Replacements in a nanobody against a putative pterin-4-alpha-carbinolamine dehydratase

The target was a putative bacterial pterin-4-alpha-carbinolamine dehydratase: MKPLLDLATVTEQLARRSGWCISSNHKVIEKSFVFDTFPAAFSFMTRVAFWAECNDHHPDWRNVYNRVEVRLTTHDSGGLTQNDLDLAQMMDTLIEA

The starting nanobody, numbered sequentially rather than by an antibody scheme, was: EVQLVESGGGLVKPGGSLRLSCAASGRSISSFHLAWFRQAPGKEREFVSAIFRDGLIVYADSVKGRFTISRDNAKNSLYLQMNSLRAEDTAVYYCAALPVSDDGEIEGAPNYWGQGTLVTVSS

In silico complex, binder last:
């Protein structure tokens, strides 16, 4: 069972990012990614899938056309862990450059 | 959209106190997790304190016991009471409003920041 992050750490790291929202119970972070086309959205998801499998940490997400709605949490830990922040960073890196 | 304006900064001697205010307009602060950050010259912006929408309060270790965060929903304002100030507390202090995700559809709303208020702790 992975350790829960303290909320000071969560708040500090997410405040430096754009578009990540913390749930009211502080256990989930969420972001919506919007792309120009469906293939771009699908490509994003495919690249995330490789990271997720290598790190054994997978998002709860949905895709409609050019939009990917992401929810991150660590179910077994009952909240947010470093894995969730690492995945959020990885997703942001794919769209920043 | 929400606009945030900090005030209450100034020059104070070590051991002194200041109370920072952050006035919000455009939206209710009750819609947000709220936080104070600070940035000293030449350093990265760092977390000071937060009050979550549900009222949970957290502090950075460096300010715990000396600083108190509070909010007043009726005045649409966030506050930071700073006691026992030290030279290392010298920084520009920023108010932040962080979107809460529970309102149904996920939206990539930005974090909102004030322009900052300078606190100088010096002999």
């Amino acid at each position: 069972m992975k350790p829960l992050l303290d909320l000071a750490t969560v708040t500090e790291q997410l405040a430096r990012r754009s578009g990540w929202c913390i749930s009211s119970n502080h256990k989930v972070i969420e972001k919506s990614f919007v792309f120009d086309t469906f293939p771009a959205a699908f490509s994003f998801m495919t690249r995330v899938a490789f990271w997720a499998e290598c790190n054994d940490h997978h998002p709860d997400w949905r895709n409609v056309y050019n939009r990917v709605e992401v929810r991150l949490t660590t179910h077994d830990s009952g909240g947010l862990t470093q894995n969730d922040l690492d995945l959020a960073q990885m997703m942001d890196t794919l769209i920043e450059a | 959209e929400v606009q945030l304006v900090e005030s209450g900064g100034g020059l104070v001697k070590p051991g002194g106190s200041l109370r920072l205010s952050c006035a919000a307009s455009g939206r209710s602060i009750s819609s947000f997790h709220l936080a104070w950050f600070r940035q000293a010259p030449g350093k990265e912006r760092e977390f000071v304190s937060a009050i979550f929408r549900d009222g949970l309060i957290v502090y950075a270790d460096s300010v715990k016991g000396r600083f108190t965060i509070s909010r007043d929903n009726a005045k649409n304002s966030l506050y930071l009471q700073m006691n026992s100030l030290r030279a290392e507390d010298t920084a520009v202090y920023y108010c932040a409003a962080l979107p809460v995700s529970d309102d149904g559809e996920i939206e990539g709303a930005p974090n909102y920041w004030g322009q900052g208020t300078l606190v100088t702790v010096s002999s």

Every structure and outcome here came from computational prediction, not from an experiment.

1. Consider V100->T in the binder's CDR3, which worsened predicted binding. Valine had rested against target S24, whereas the similarly sized but more polar threonine only grazed C21, I22 and S24. Next door, binder S101 lost its hydrogen bonds to the target backbone at I22 and S23, suggesting a less well seated loop. The starting design remained the parent sequence.

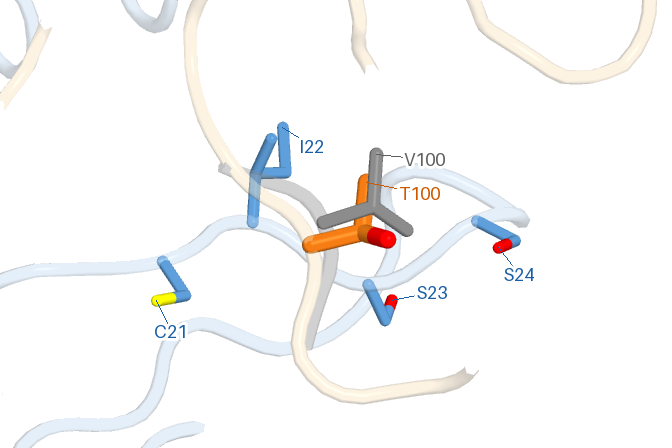
V100->T beside target C21, I22, S23 and S24, with the old side chain gray, the new one orange and target residues blue. The close-ups each come from a single predicted structure, whose polar contacts are dashed; the text goes by what most predictions agree on, which may be fewer bonds.

2. R53->T in the binder's CDR2 left modelled binding about as it was. Both side chains only brushed target S24, so arginine's length and charge probably contributed little. Binder P99 gained a backbone hydrogen bond with target I22, to no evident benefit, and the replacement was not kept.

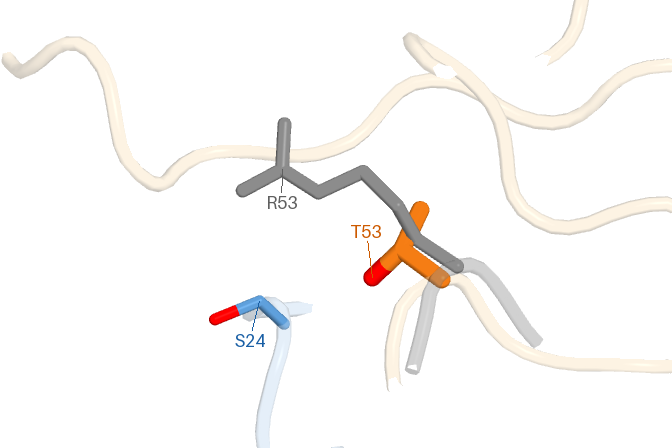
R53->T near target S24.

3. V100->M made a far worse binder, according to the prediction. Valine had lain against target S24, but the variant could not be placed reliably, leaving no new contacts to interpret. The longer, flexible methionine may have suited the loop poorly. Valine stayed.

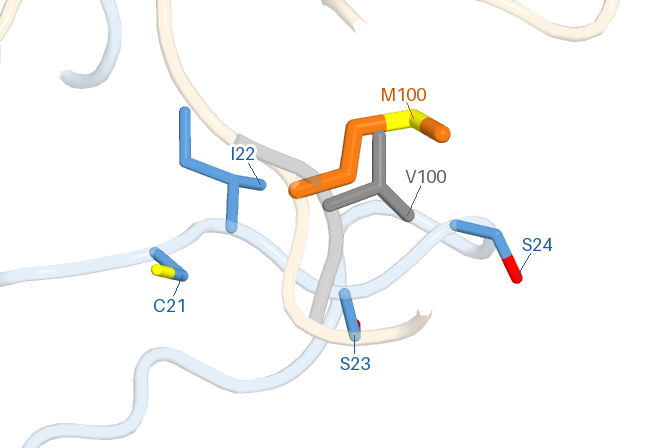
V100->M with target C21, I22, S23 and S24.

4. Introducing H33->F in CDR1 left predicted binding essentially intact. Histidine had packed on target I22 and hydrogen-bonded to the backbone of I22 and S23. Phenylalanine gave up those bonds but spread across target T11, L14 and I22, apparently an even trade of polar for nonpolar contact. The parent sequence was unchanged.

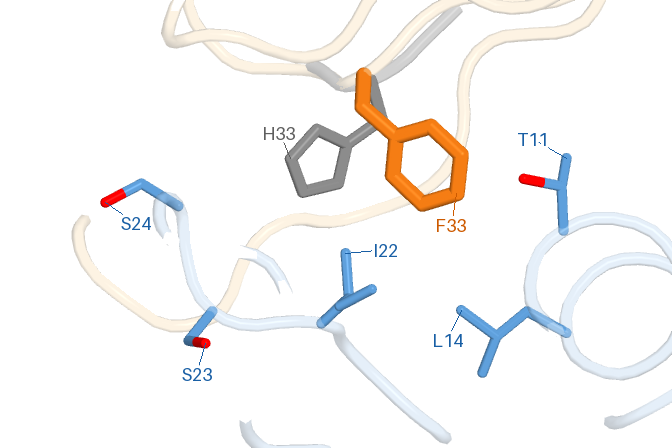
H33->F among target T11, L14, I22, S23 and S24.

5. Now, when it came to S101->A/E107->H in CDR3, computed binding got better. Alanine lost serine's hydrogen bonds to target S23 and E30, but kept the backbone pairing with I22 and nestled against C21, S23 and E30. Binder E107 had hardly reached the target, whereas histidine hydrogen-bonded to target E30 and lay against S32. Removing a negative charge near E30 may have helped, although this variant could not separate the two replacements. Both entered the parent sequence.

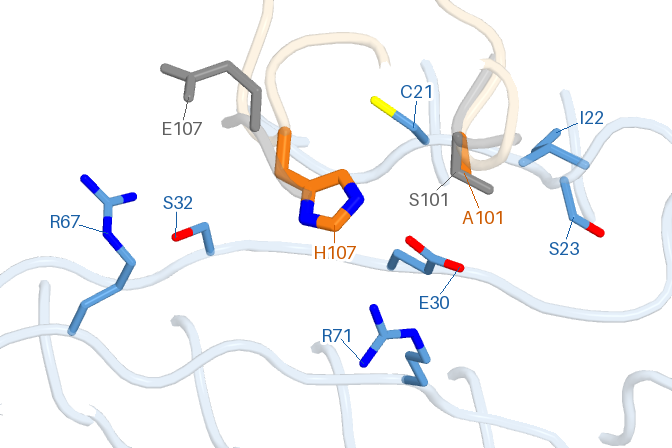
S101->A/E107->H with target residues including C21, I22, S23, E30 and S32.

6. Consider next F52->V/R53->E in CDR2, which greatly worsened predicted binding. Binder F52 had covered target L7, I22 and H26, while R53 had only skimmed S24. The variant gave no trustworthy arrangement of the complex. Loss of the aromatic ring was a plausible cause, but the charge reversal could also have mattered. Neither replacement was kept.

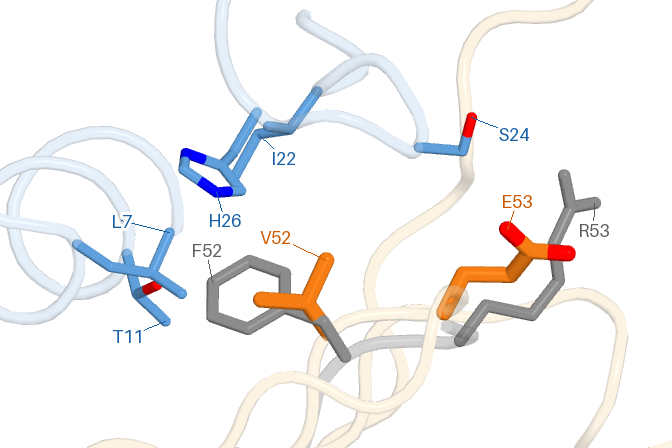
F52->V/R53->E near target L7, T11, I22, S24 and H26.

7. A101->S in the binder weakened modelled binding. This restored serine while leaving H107 in place, so it isolated position 101. Serine hydrogen-bonded to the backbone of target S23, where alanine had simply packed against that residue. The bond perhaps failed to repay the cost of taking a hydroxyl out of water, and alanine was retained.

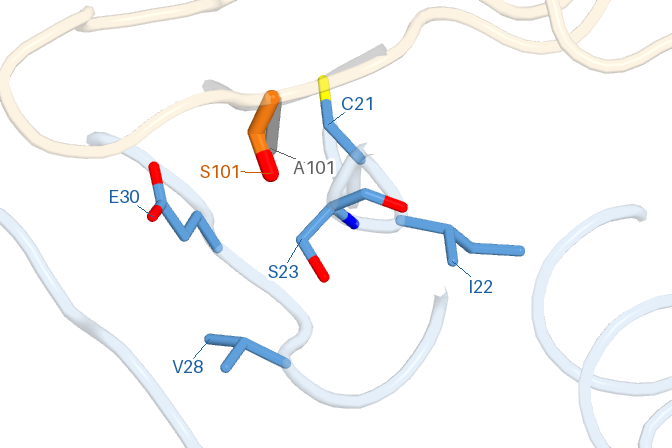
A101->S beside target C21, I22, S23, V28 and E30.

8. H33->L gave what was predicted to be a better binder. Histidine's bonds to the target backbone disappeared, and leucine made only light contact with target T11, L14 and I22. Nearby, binder L98 settled onto target A15, and binder V100 shifted from target S24 to I22. An aliphatic side chain may thus have let its neighbours fit this nonpolar patch better. L33 joined the parent sequence.

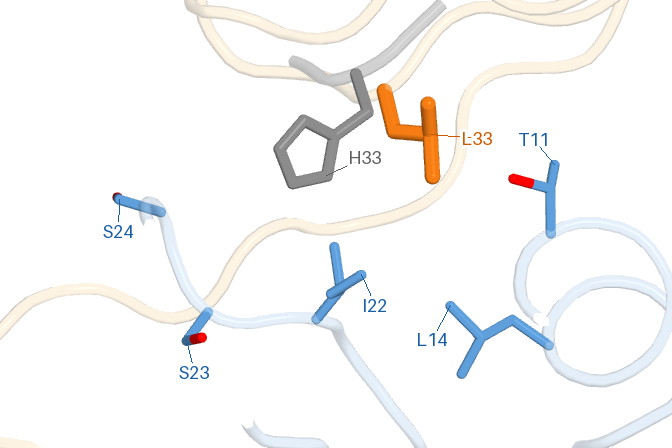
H33->L among target T11, L14, I22, S23 and S24.

9. Introducing F52->L lowered computed binding. Leucine met the same target residues, L7 and H26, and some packing appeared elsewhere, but binder N111 lost its hydrogen bond to the backbone of target A15. A flat ring probably fitted here better than a branched chain. Phenylalanine stayed.

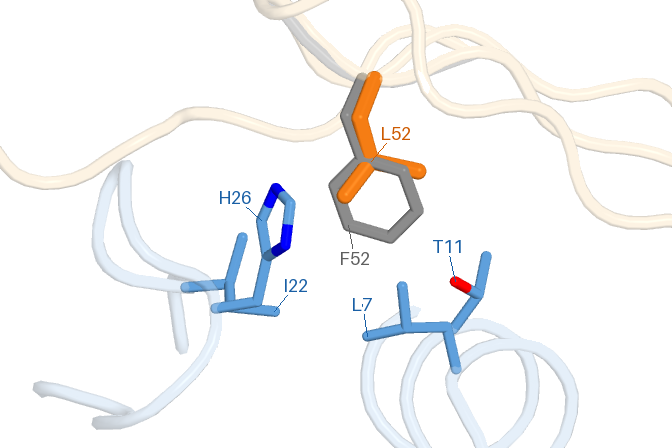
F52->L with target L7, T11, I22 and H26.

10. When it came to D54->Q/E105->Y, predicted binding got worse. In CDR2, aspartate's hydrogen bond to target H26 gave way to a glancing contact between glutamine and target S24. Position 105 in CDR3 had no lasting contact before or after. The lost bond was the likelier explanation, though it was not tested alone, and both replacements were dropped.

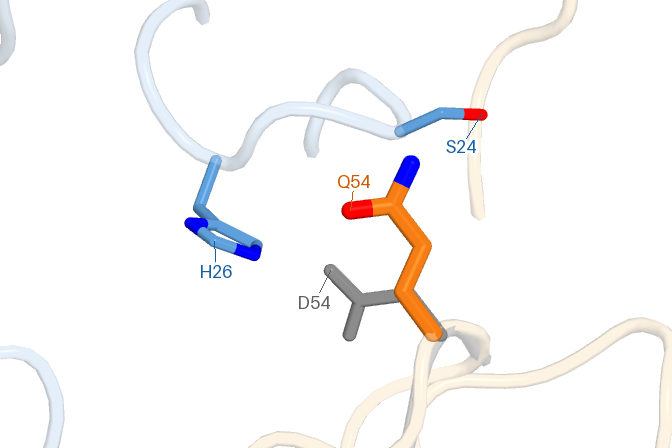
D54->Q near target S24 and H26.

11. Consider I106->E in CDR3, which left predicted binding about the same. Isoleucine had lain across target E30, K31, S32 and E69, while glutamate made no consistent contact. Packing on this polar surface was apparently worth little, or was offset as binder H107 settled on target S32. The parent sequence kept isoleucine.

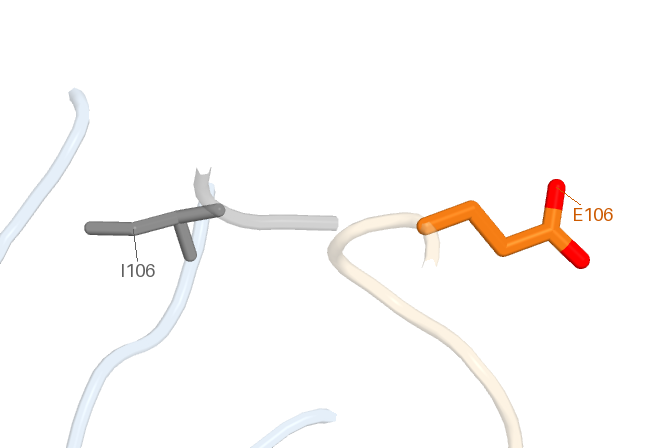
I106->E, with the old binder laid onto the new pose and no target residue close enough to draw.

12. V100->W in the binder weakened computed binding. Tryptophan kept valine's contact with target I22 and extended to S23 and H26, so the contacts did not explain the decline. With threonine and methionine also unfavorable, the position seemed to prefer a compact, nonpolar side chain, and valine remained.

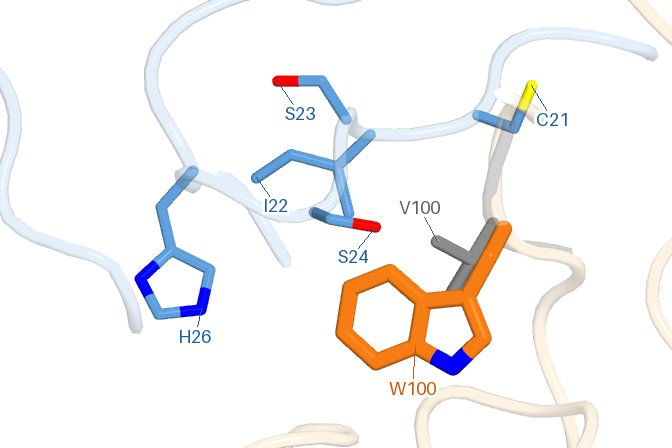
V100->W beside target C21, I22, S23, S24 and H26.

13. A50->T in CDR2 was predicted to make a worse binder. Alanine had just reached target T11, threonine held no stable contact, and binder V100 lost its packing on target I22. The extra bulk may have disturbed neighbouring side chains. The variant was set aside.

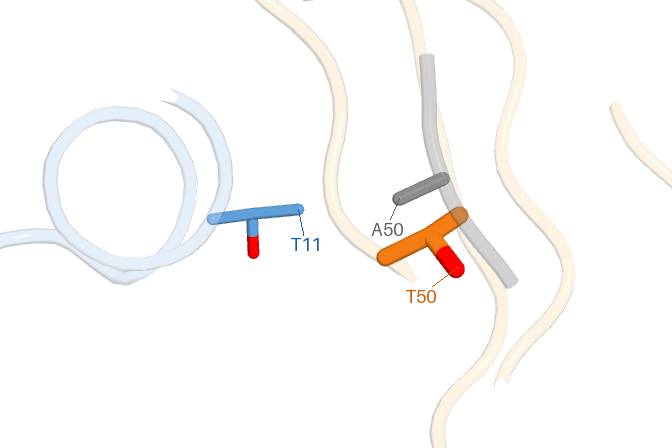
A50->T near target T11.

14. Introducing R53->Y/L98->T sharply lowered predicted binding. Binder R53 had been marginal at target S24, whereas L98 in CDR3 had pressed against A15 on the target helix. No dependable pose emerged for the variant. Losing leucine's nonpolar contact was a reasonable suspect, but the tyrosine could not be excluded. Neither was carried forward.

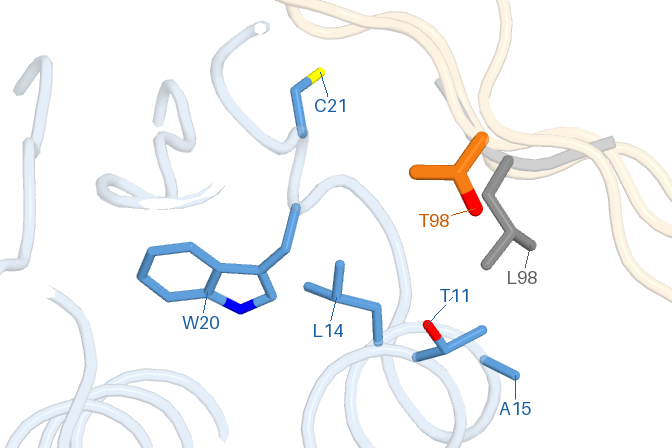
L98->T with target T11, L14, A15, W20 and C21.

15. As for F52->Y, modelled binding got worse. Tyrosine preserved the contacts with target L7 and H26, added I22 and hydrogen-bonded to T11. Those gains did not account for the result, although partly burying a hydroxyl might have been costly. The parent sequence again kept phenylalanine.

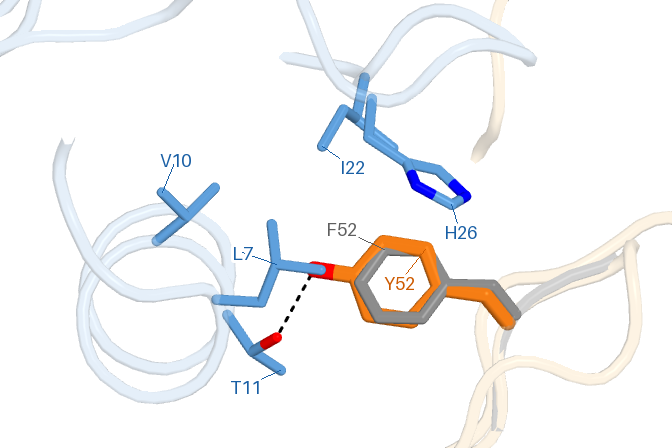
F52->Y among target L7, V10, T11, I22 and H26.

16. Consider N111->W in CDR3, which worsened computed binding. Asparagine had hydrogen-bonded to the target backbone at L14, A15 and R17, around the end of the helix. Tryptophan packed on T11, L14 and A15 but kept only the bond to L14, and binder F37, L98 and P99 lost packing. The small amide probably satisfied this backbone without crowding its neighbours, and it was retained.

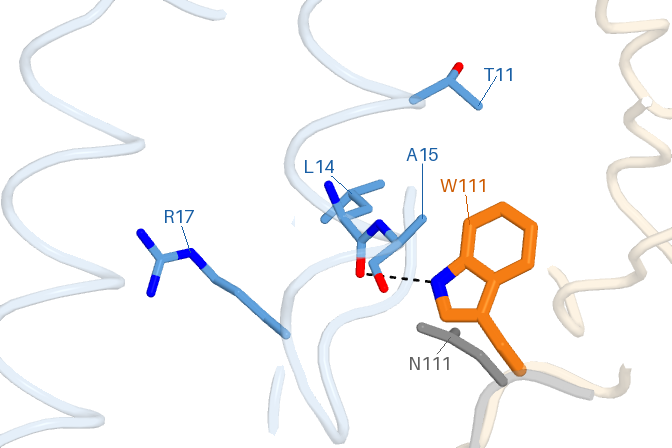
N111->W beside target T11, L14, A15 and R17.

17. L33->F/L98->I in the binder greatly weakened predicted binding. Phenylalanine pressed on target T11 and I22, which leucine had only grazed, and position 98 moved from target A15 to L14. Binder V100 slipped from target I22 to S24, and binder N111 lost its bond to target A15. Variants 4 and 8 had hinted that leucine suited position 33 better, but the blame could not be apportioned. Both replacements were discarded.

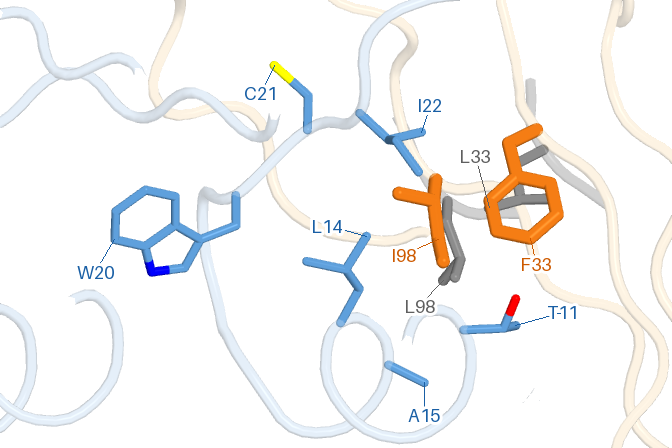
L33->F/L98->I with target residues including T11, L14, A15 and I22.

18. L56->P/G108->H yielded a poorer binder in the prediction. In CDR2, proline kept leucine's contact with target H26. In CDR3, histidine hydrogen-bonded to the backbone of target S32, which glycine had scarcely touched. These contacts offered no clear explanation, though adding proline or removing glycine could have strained a loop. The parent sequence stood.

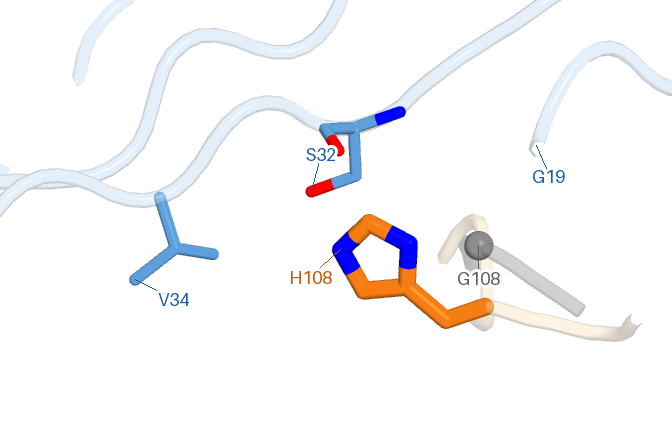
G108->H near target G19, S32 and V34.

19. Introducing P110->K in CDR3 raised predicted binding. Neither proline nor lysine held a steady contact with the target, but binder I106 gained packing on target C21, and binder H107 on target V34. The benefit was presumably indirect, perhaps because removing proline's rigid ring let the loop settle. K110 was kept.

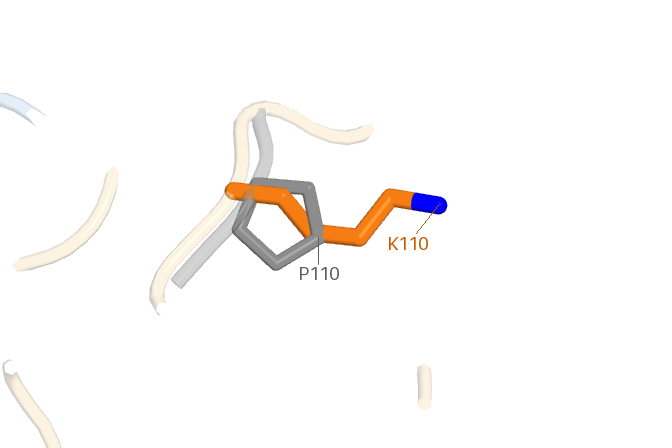
P110->K, with no target residue close enough to draw.

The best design overall carried H33->L/S101->A/E107->H/P110->K. Its interface was modelled with confidence, and its predicted binding was far better than that of the starting nanobody.

Its sequence was: EVQLVESGGGLVKPGGSLRLSCAASGRSISSFLLAWFRQAPGKEREFVSAIFRDGLIVYADSVKGRFTISRDNAKNSLYLQMNSLRAEDTAVYYCAALPVADDGEIHGAKNYWGQGTLVTVSS

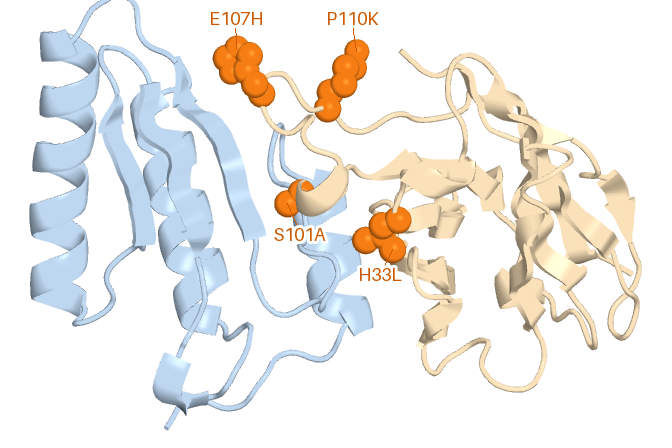
The final complex, with the target pale blue, the binder pale orange and the side chains that differ from the start as orange spheres.

The predictions favored a binder that covered the target helix with nonpolar side chains and paired with the backbone of the following loop. Binder F37, F47, L98 and W113 covered the helix face formed by target A8, T11, E12 and A15, while binder F52, L56 and V58 gathered around target L7. Binder P99 and A101 made backbone hydrogen bonds with target I22. Around these contacts, the preferred side chains were leucine at binder position 33, alanine at 50 and 101, phenylalanine at 52 and valine at 100.

The favored polar groups had specific partners: binder N111 with the target backbone at the helix end, D54 with target H26, D102 with target S24, and E44 in a salt bridge with target R16. Lysine was preferred to proline at binder position 110, histidine at 107 was never tested alone, and positions 53 and 106 each tolerated the one replacement made there singly. The predictions argued against hydroxyls at 50, 52, 100 and 101, against bulky residues at 100 and 111, and, on the evidence of paired replacements only, against disturbing D54 or L98. Added contact often failed to help, and the modelled target seemed to favor side chains that let CDR3 sit closely against it.